The starting design is a 117-residue nanobody directed against a WYL domain-containing protein from Bacillaceae.

Target sequence, possibly a single domain: MEGVLERGLSNKQKVEIVYIDSEGRITQRFVRITVIREDTIFAYCYWRKQVRSFKRKNILSAYPVQARYASLT

Starting nanobody: EVQLVESGGGLVQPGRSLTLSCAASGSTSEYHVMGWYRQAPGKQRELVAAIHRNGTHYADSVKGRFTISRDNAKNSIYLQMNSLRPEDTALYYCARVDLDDGNYYYWGQGTQVTVSS

All structures here are model-generated, and binding effects are predicted from them rather than measured. Numbering is sequential along each chain.

The binder's CDR3 lies against target strand residues Val18, Ile26, Thr27 and Gln28. CDR2 covers target Ile20, Leu60 and Tyr63, while CDR1 reaches target Arg68, Ser71 and Leu72. From the framework, Tyr37 hydrogen-bonds to the backbone of target Gly24, Leu47 rests on target Ile20, and Asp60 forms a salt bridge with target Lys57.

## Variant 1

The changes are p.Gly55Ala/p.His57Trp, in CDR2. Gly55 grazes target Leu60, while His57 contacts target Ile20 and Asn58 and hydrogen-bonds to the target's Lys57 backbone. This variant is predicted to bind better than the starting design and is carried forward.

Ala55 now rests on target Leu60 and Trp57 on target Ile20, plausibly burying more nonpolar surface. The pose also shifts, bringing binder Tyr31 to target Gln28 and Tyr69, so credit is hard to assign.

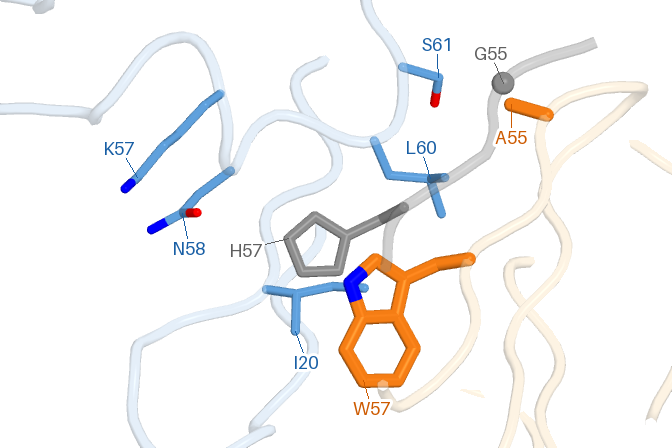
The p.Gly55Ala/p.His57Trp changes near target Ile20 and Leu60, with old side chains gray, new ones orange and target residues blue. Here and below, any dashes link polar atoms that lie close in one sampled model; the text counts only contacts that most of the models share.

## Variant 2

Next comes p.Glu30Asp/p.Asn54Asp/p.Ala55Gly/p.Asn103Ser. Of the outgoing residues, only Ala55 holds a steady contact, with target Leu60. The variant shows improved predicted binding and becomes the best design so far.

In a shifted pose, Ser103 hydrogen-bonds through its backbone to target Arg25 and also bonds to the target's Ile26 backbone. Binder Trp57 gains hydrogen bonds to target Asn58 and the Lys57 backbone. These may outweigh the loss of binder Tyr31's contacts and the looser fit of Gly55.

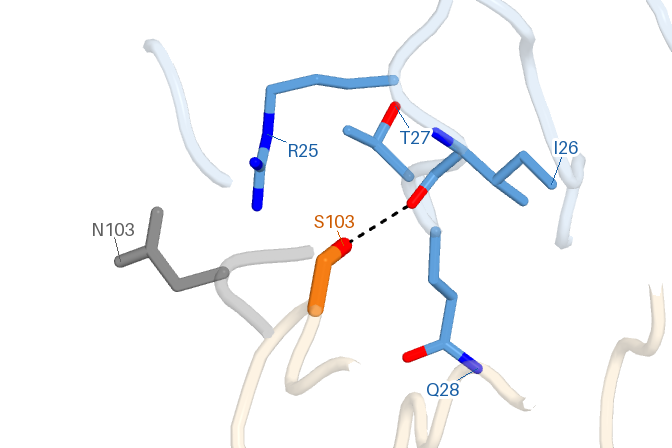
The p.Asn103Ser change beside target Arg25 to Gln28.

## Variant 3

In p.Arg53Ile/p.Ser103Thr, the outgoing arginine leans on target Tyr63 and the serine bonds to target Arg25 and Ile26. Once these changes are introduced, the modelled interaction weakens.

Ile53 still meets target Tyr63, but Thr103 only brushes target Ile26, and binder Tyr37 loses its bond to the target. The missing hydrogen bonds may contribute.

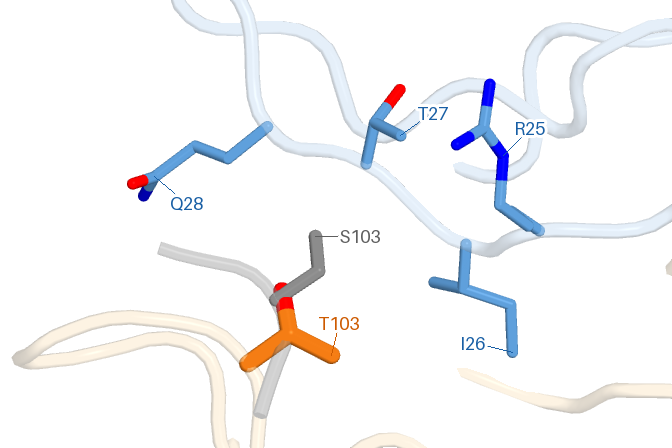
The p.Ser103Thr change with target Arg25 and Ile26.

## Variant 4

The pair p.Ile51Met/p.Ser103Phe replaces the same serine and an isoleucine that skims target Leu60. Predicted association is disfavored relative to variant 2.

Met51 stays marginal. Phe103 lies across target Ile26, Thr27 and Gln28, which here apparently fails to repay the hydrogen bonds lost from binder Ser103 and Tyr37.

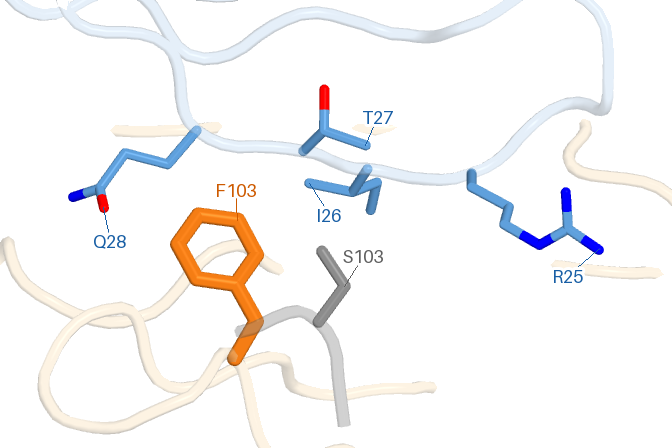
The p.Ser103Phe change with target Ile26, Thr27 and Gln28.

## Variant 5

This variant carries p.Asp54Tyr/p.Val97Thr/p.Leu99Val/p.Ser103Asn. Asp54 grazes target Tyr63, Val97 contacts target Ile26, Leu99 covers target Val18 and Gln28, and Ser103 bonds to the strand. It is predicted to be a far worse binder than variant 2.

No reliable pose emerges. Making position 97 polar while shortening position 99 may undermine CDR3's hydrophobic packing.

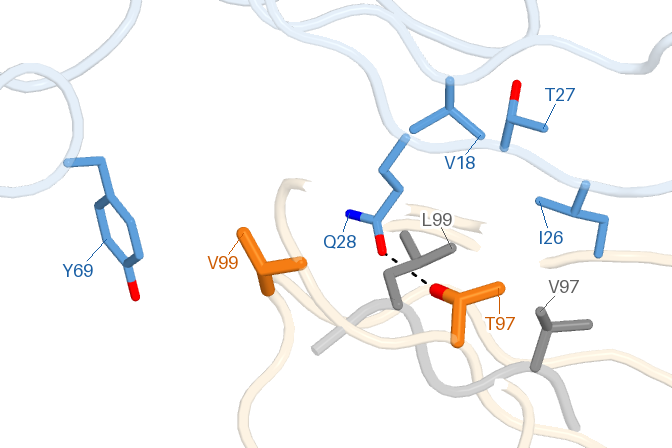
The p.Val97Thr/p.Leu99Val changes near target Val18, Ile26 and Gln28.

## Variant 6

With p.Ala50Tyr/p.Ile51Val, both sites face target Leu60, Ala50 closely and Ile51 faintly. The variant shows sharply reduced predicted binding.

Its placement is uncertain, but a tyrosine ring probably overfills the space that suits alanine's methyl group.

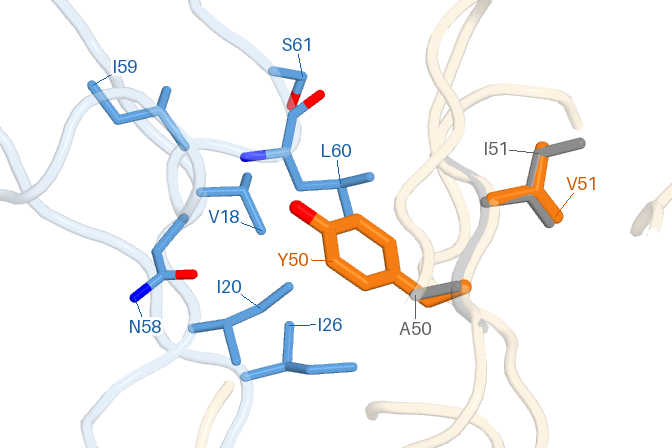
The p.Ala50Tyr/p.Ile51Val changes laid onto the earlier pose, near target Ile20, Ile26 and Leu60.

## Variant 7

The CDR1 changes p.Thr28Ile/p.Tyr31Arg replace residues with no stable target contact in variant 2. With them, the modelled interaction strengthens, and this becomes the best design so far.

Ile28 makes no lasting contact, Arg31 only brushes target Arg68, and binder Val33 regains packing against target Leu60. The contacts do not clearly explain the gain, which may be indirect.

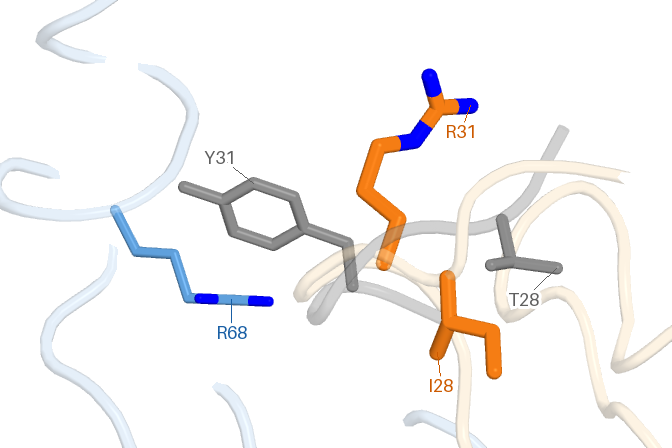
The p.Thr28Ile/p.Tyr31Arg changes with target Arg68.

## Variant 8

The changes are p.Arg53Asp/p.Trp57Asn. Arg53 rests on target Tyr63, near the like charge of target Arg68. Trp57 covers target Ile20 and bonds to target Lys57 and Asn58. Predicted association is strongly disfavored relative to variant 7.

Asp53 hydrogen-bonds to target Tyr63. Asn57 keeps the contacts with target Ile20 and Lys57 but not Asn58. Losing the large indole ring may cost more than relieving charge repulsion returns.

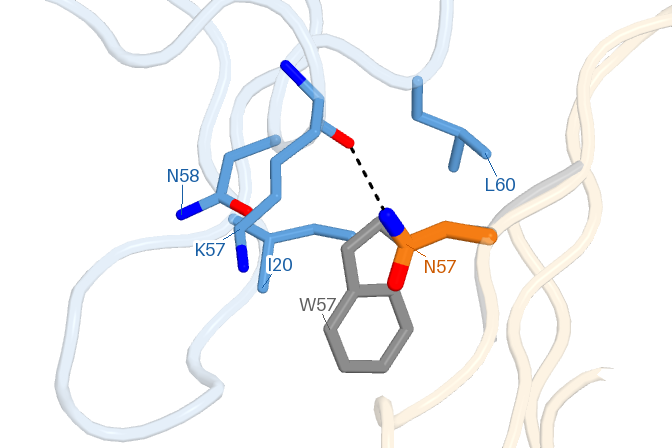
The p.Trp57Asn change among target Ile20, Lys57 and Asn58.

## Variant 9

In p.Asp30Gly/p.His52Phe/p.Arg53Tyr/p.Trp57Phe, the same two sites change along with Asp30, which lacks a steady partner, and His52, which contacts target Leu60 and hydrogen-bonds to target Ser61. This variant is computed to be a far worse binder than variant 7.

Phe52 and Phe57 reach more hydrophobic surface, but the pose shifts and hydrogen bonds from binder positions 37, 52 and 57 disappear. Extra packing seems a poor substitute for them.

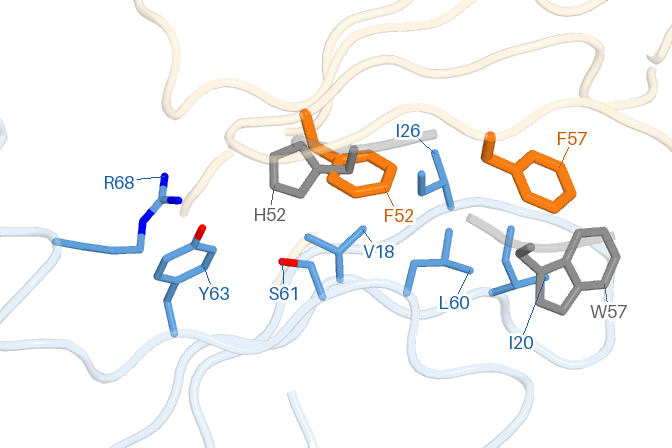
The p.His52Phe/p.Trp57Phe changes near target Ile20, Leu60 and Ser61.

## Variant 10

The set p.Asp30Tyr/p.Ala50Asp/p.Trp57Met/p.Gly102Ser removes the tryptophan over target Ile20 and an alanine skimming target Ile26 and Leu60. The other two sites have no steady contacts. Predicted binding is greatly reduced.

No dependable pose is found. A carboxylate beside hydrophobic residues and the missing indole are both plausible causes.

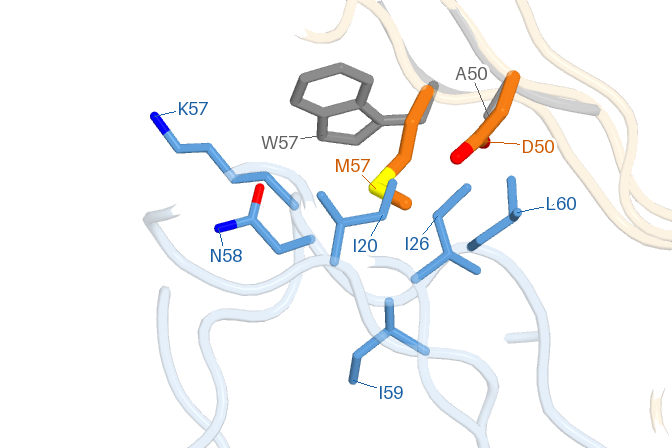
The p.Ala50Asp/p.Trp57Met changes laid onto the earlier pose, near target Ile20, Ile26 and Leu60.

## Variant 11

Here p.Arg53Phe/p.Ser103Trp replaces the arginine on target Tyr63 and the serine bonded to target Arg25 and Ile26. The predicted interaction persists at about the same strength, and variant 7 is kept.

Phe53 holds the contact with target Tyr63, and Trp103 lies on target Thr27 and Gln28. Broad aromatic packing, or relief of repulsion from target Arg68, may offset the serine's lost bonds.

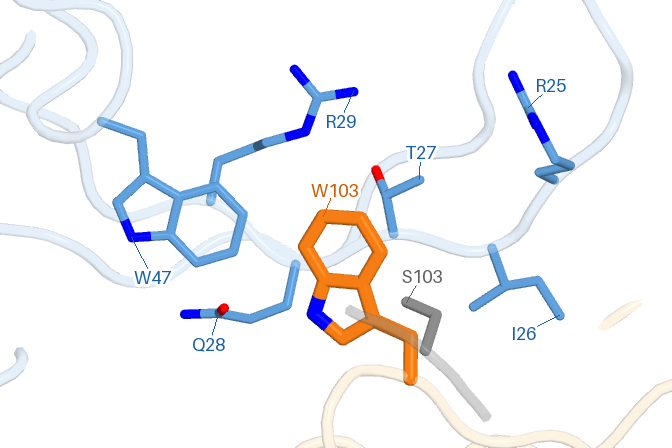
The p.Ser103Trp change with target Thr27, Gln28 and Trp47.

## Variant 12

The pair p.Arg53Val/p.Thr56Tyr alters the arginine on target Tyr63 and a threonine grazing target Leu60. Predicted association is roughly on par with variant 7, which stays in place.

Both new side chains touch the target only lightly. Binder His52 picks up packing against target Tyr63, perhaps compensating for the shorter Val53.

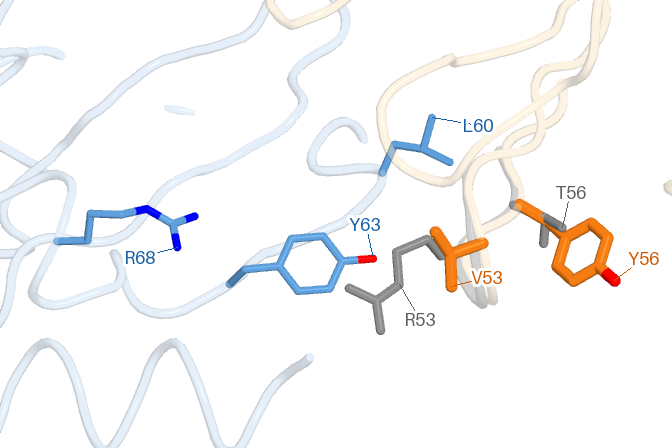
The p.Arg53Val/p.Thr56Tyr changes near target Leu60, Tyr63 and Arg68.

## Variant 13

With p.Arg53Trp/p.Ser103Asp, the partners of target Tyr63 and of target Arg25 and Ile26 change again. The variant is expected to bind worse than the best design so far.

Trp53 finds no stable contact, and Asp103 merely skims the strand. Both sites appear to give up interactions without replacing them.

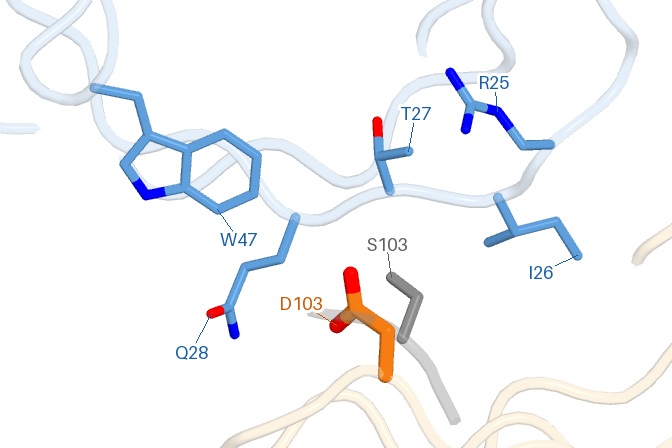
The p.Ser103Asp change beside target Arg25 to Gln28.

## Variant 14

Two tyrosines enter with p.Trp57Tyr/p.Ser103Tyr, replacing residues that hydrogen-bond to target Lys57 and Asn58, and to target Arg25 and Ile26. The variant shows much weaker predicted binding.

Tyr57 contacts target Ile20 and Asn58 without either hydrogen bond, while Tyr103 lies on target Thr27 and Gln28 and bonds to the latter's backbone. Since variant 11 tolerates a large ring at 103, position 57 is the likelier cause.

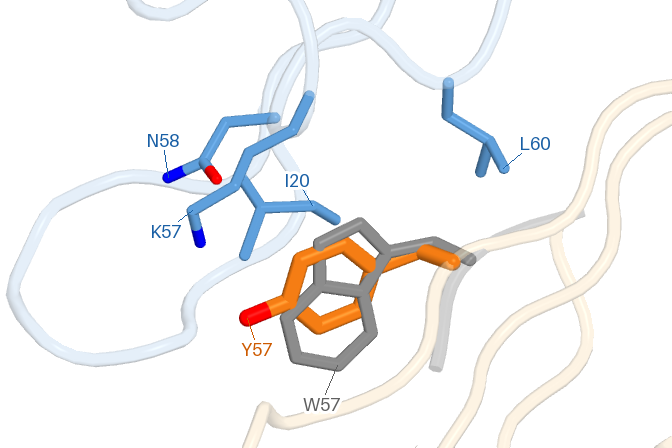
The p.Trp57Tyr change among target Ile20, Lys57 and Asn58.

## Variant 15

The changes p.Arg31Asp/p.Trp57Glu place acids where arginine brushes target Arg68 and tryptophan covers target Ile20. Once they are introduced, the modelled interaction weakens greatly.

There is no trustworthy pose to inspect. Glutamate probably suits the nonpolar target Ile20 poorly, even with target Lys57 nearby.

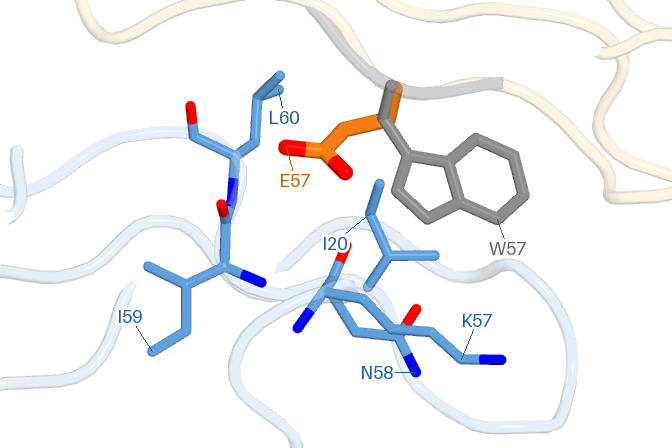
The p.Trp57Glu change laid onto the earlier pose, near target Ile20 and Lys57.

## Variant 16

In p.Asp30Gly/p.Trp57His, an aspartate without steady contacts goes, and the tryptophan on target Ile20, Lys57 and Asn58 reverts to histidine. Predicted association is disfavored relative to variant 7.

His57 keeps the contact with target Ile20 and the backbone bond, but misses target Asn58. The smaller ring seems to do only part of the indole's job.

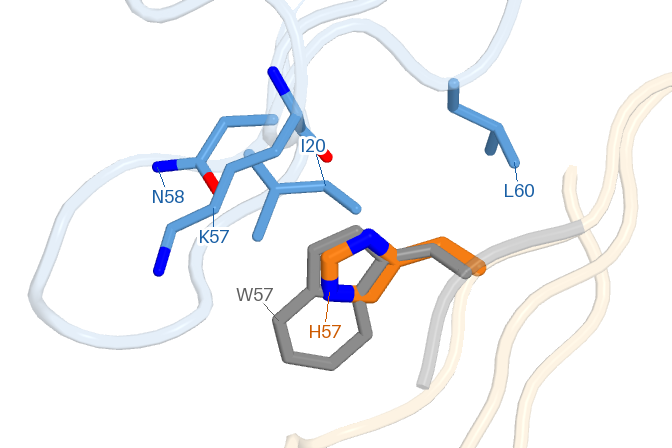
The p.Trp57His change among target Ile20, Lys57 and Asn58.

## Variant 17

The set p.His52Tyr/p.Trp57Asp/p.Val97Met/p.Leu99Tyr replaces residues touching target Ser61, Ile20, Ile26 and Val18, respectively. It is predicted to be a far worse binder than variant 7.

The binder cannot be placed reliably. Crowding by the larger side chains and a charge beside target Ile20 could each contribute.

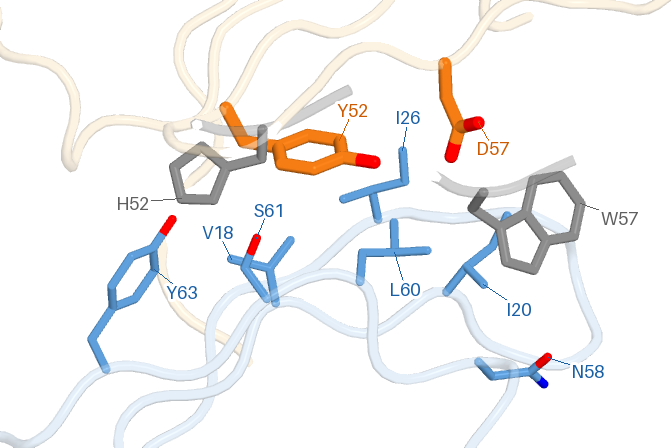
The p.His52Tyr/p.Trp57Asp changes near target Ile20, Leu60 and Ser61.

## Variant 18

The pair p.Arg31Leu/p.Arg53Asn removes arginines that graze target Arg68 and rest on target Tyr63. The variant shows reduced predicted binding.

Leu31 has no steady partner, Asn53 hydrogen-bonds to target Tyr63, and binder Val33 leaves target Leu60. Variants 11 and 12 tolerate that same loss, so the cause remains unclear.

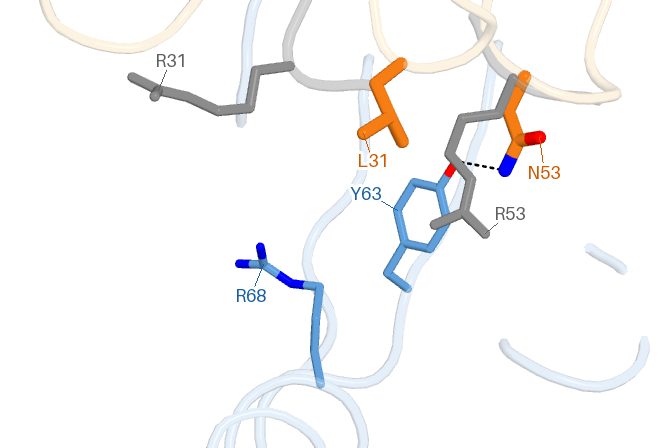
The p.Arg31Leu/p.Arg53Asn changes with target Tyr63 and Arg68.

## The resulting design

The overall best is variant 7, which differs from the start by p.Thr28Ile/p.Glu30Asp/p.Tyr31Arg/p.Asn54Asp/p.His57Trp/p.Asn103Ser. It is predicted to bind far better than the starting design, with moderate confidence in its modelled interface.

Final sequence: EVQLVESGGGLVQPGRSLTLSCAASGSISDRHVMGWYRQAPGKQRELVAAIHRDGTWYADSVKGRFTISRDNAKNSIYLQMNSLRPEDTALYYCARVDLDDGSYYYWGQGTQVTVSS

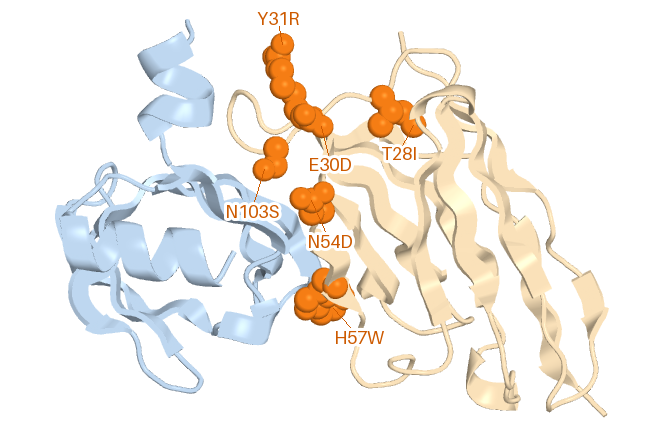
The whole final complex, with the target pale blue, the binder pale orange and side chains that differ from the start as orange spheres.

## What the target wants

The predictions favor hydrophobic cover for target Val18, Ile20, Ile26 and Leu60, supplied by binder Val33, Leu47, Val97 and Leu99. Around it, binder Tyr37 and Tyr105 hydrogen-bond to the target backbone, and binder Asp60 pairs with target Lys57.

In CDR2 they favor rings that both pack and hydrogen-bond: His52 and especially Trp57. Every variant replacing that tryptophan fares worse, although each also carries other changes. At binder position 103, serine's bonds to the strand are favored, with tryptophan tolerated alongside Phe53. Position 53 accepts arginine, phenylalanine or valine in the combinations tried, and CDR1 favors Ile28 with Arg31 for unclear reasons.

On the evidence of combined changes, the predictions argue against bulk or charge at binder position 50, smaller or acidic residues at 57, and disturbing the aliphatic pair at 97 and 99.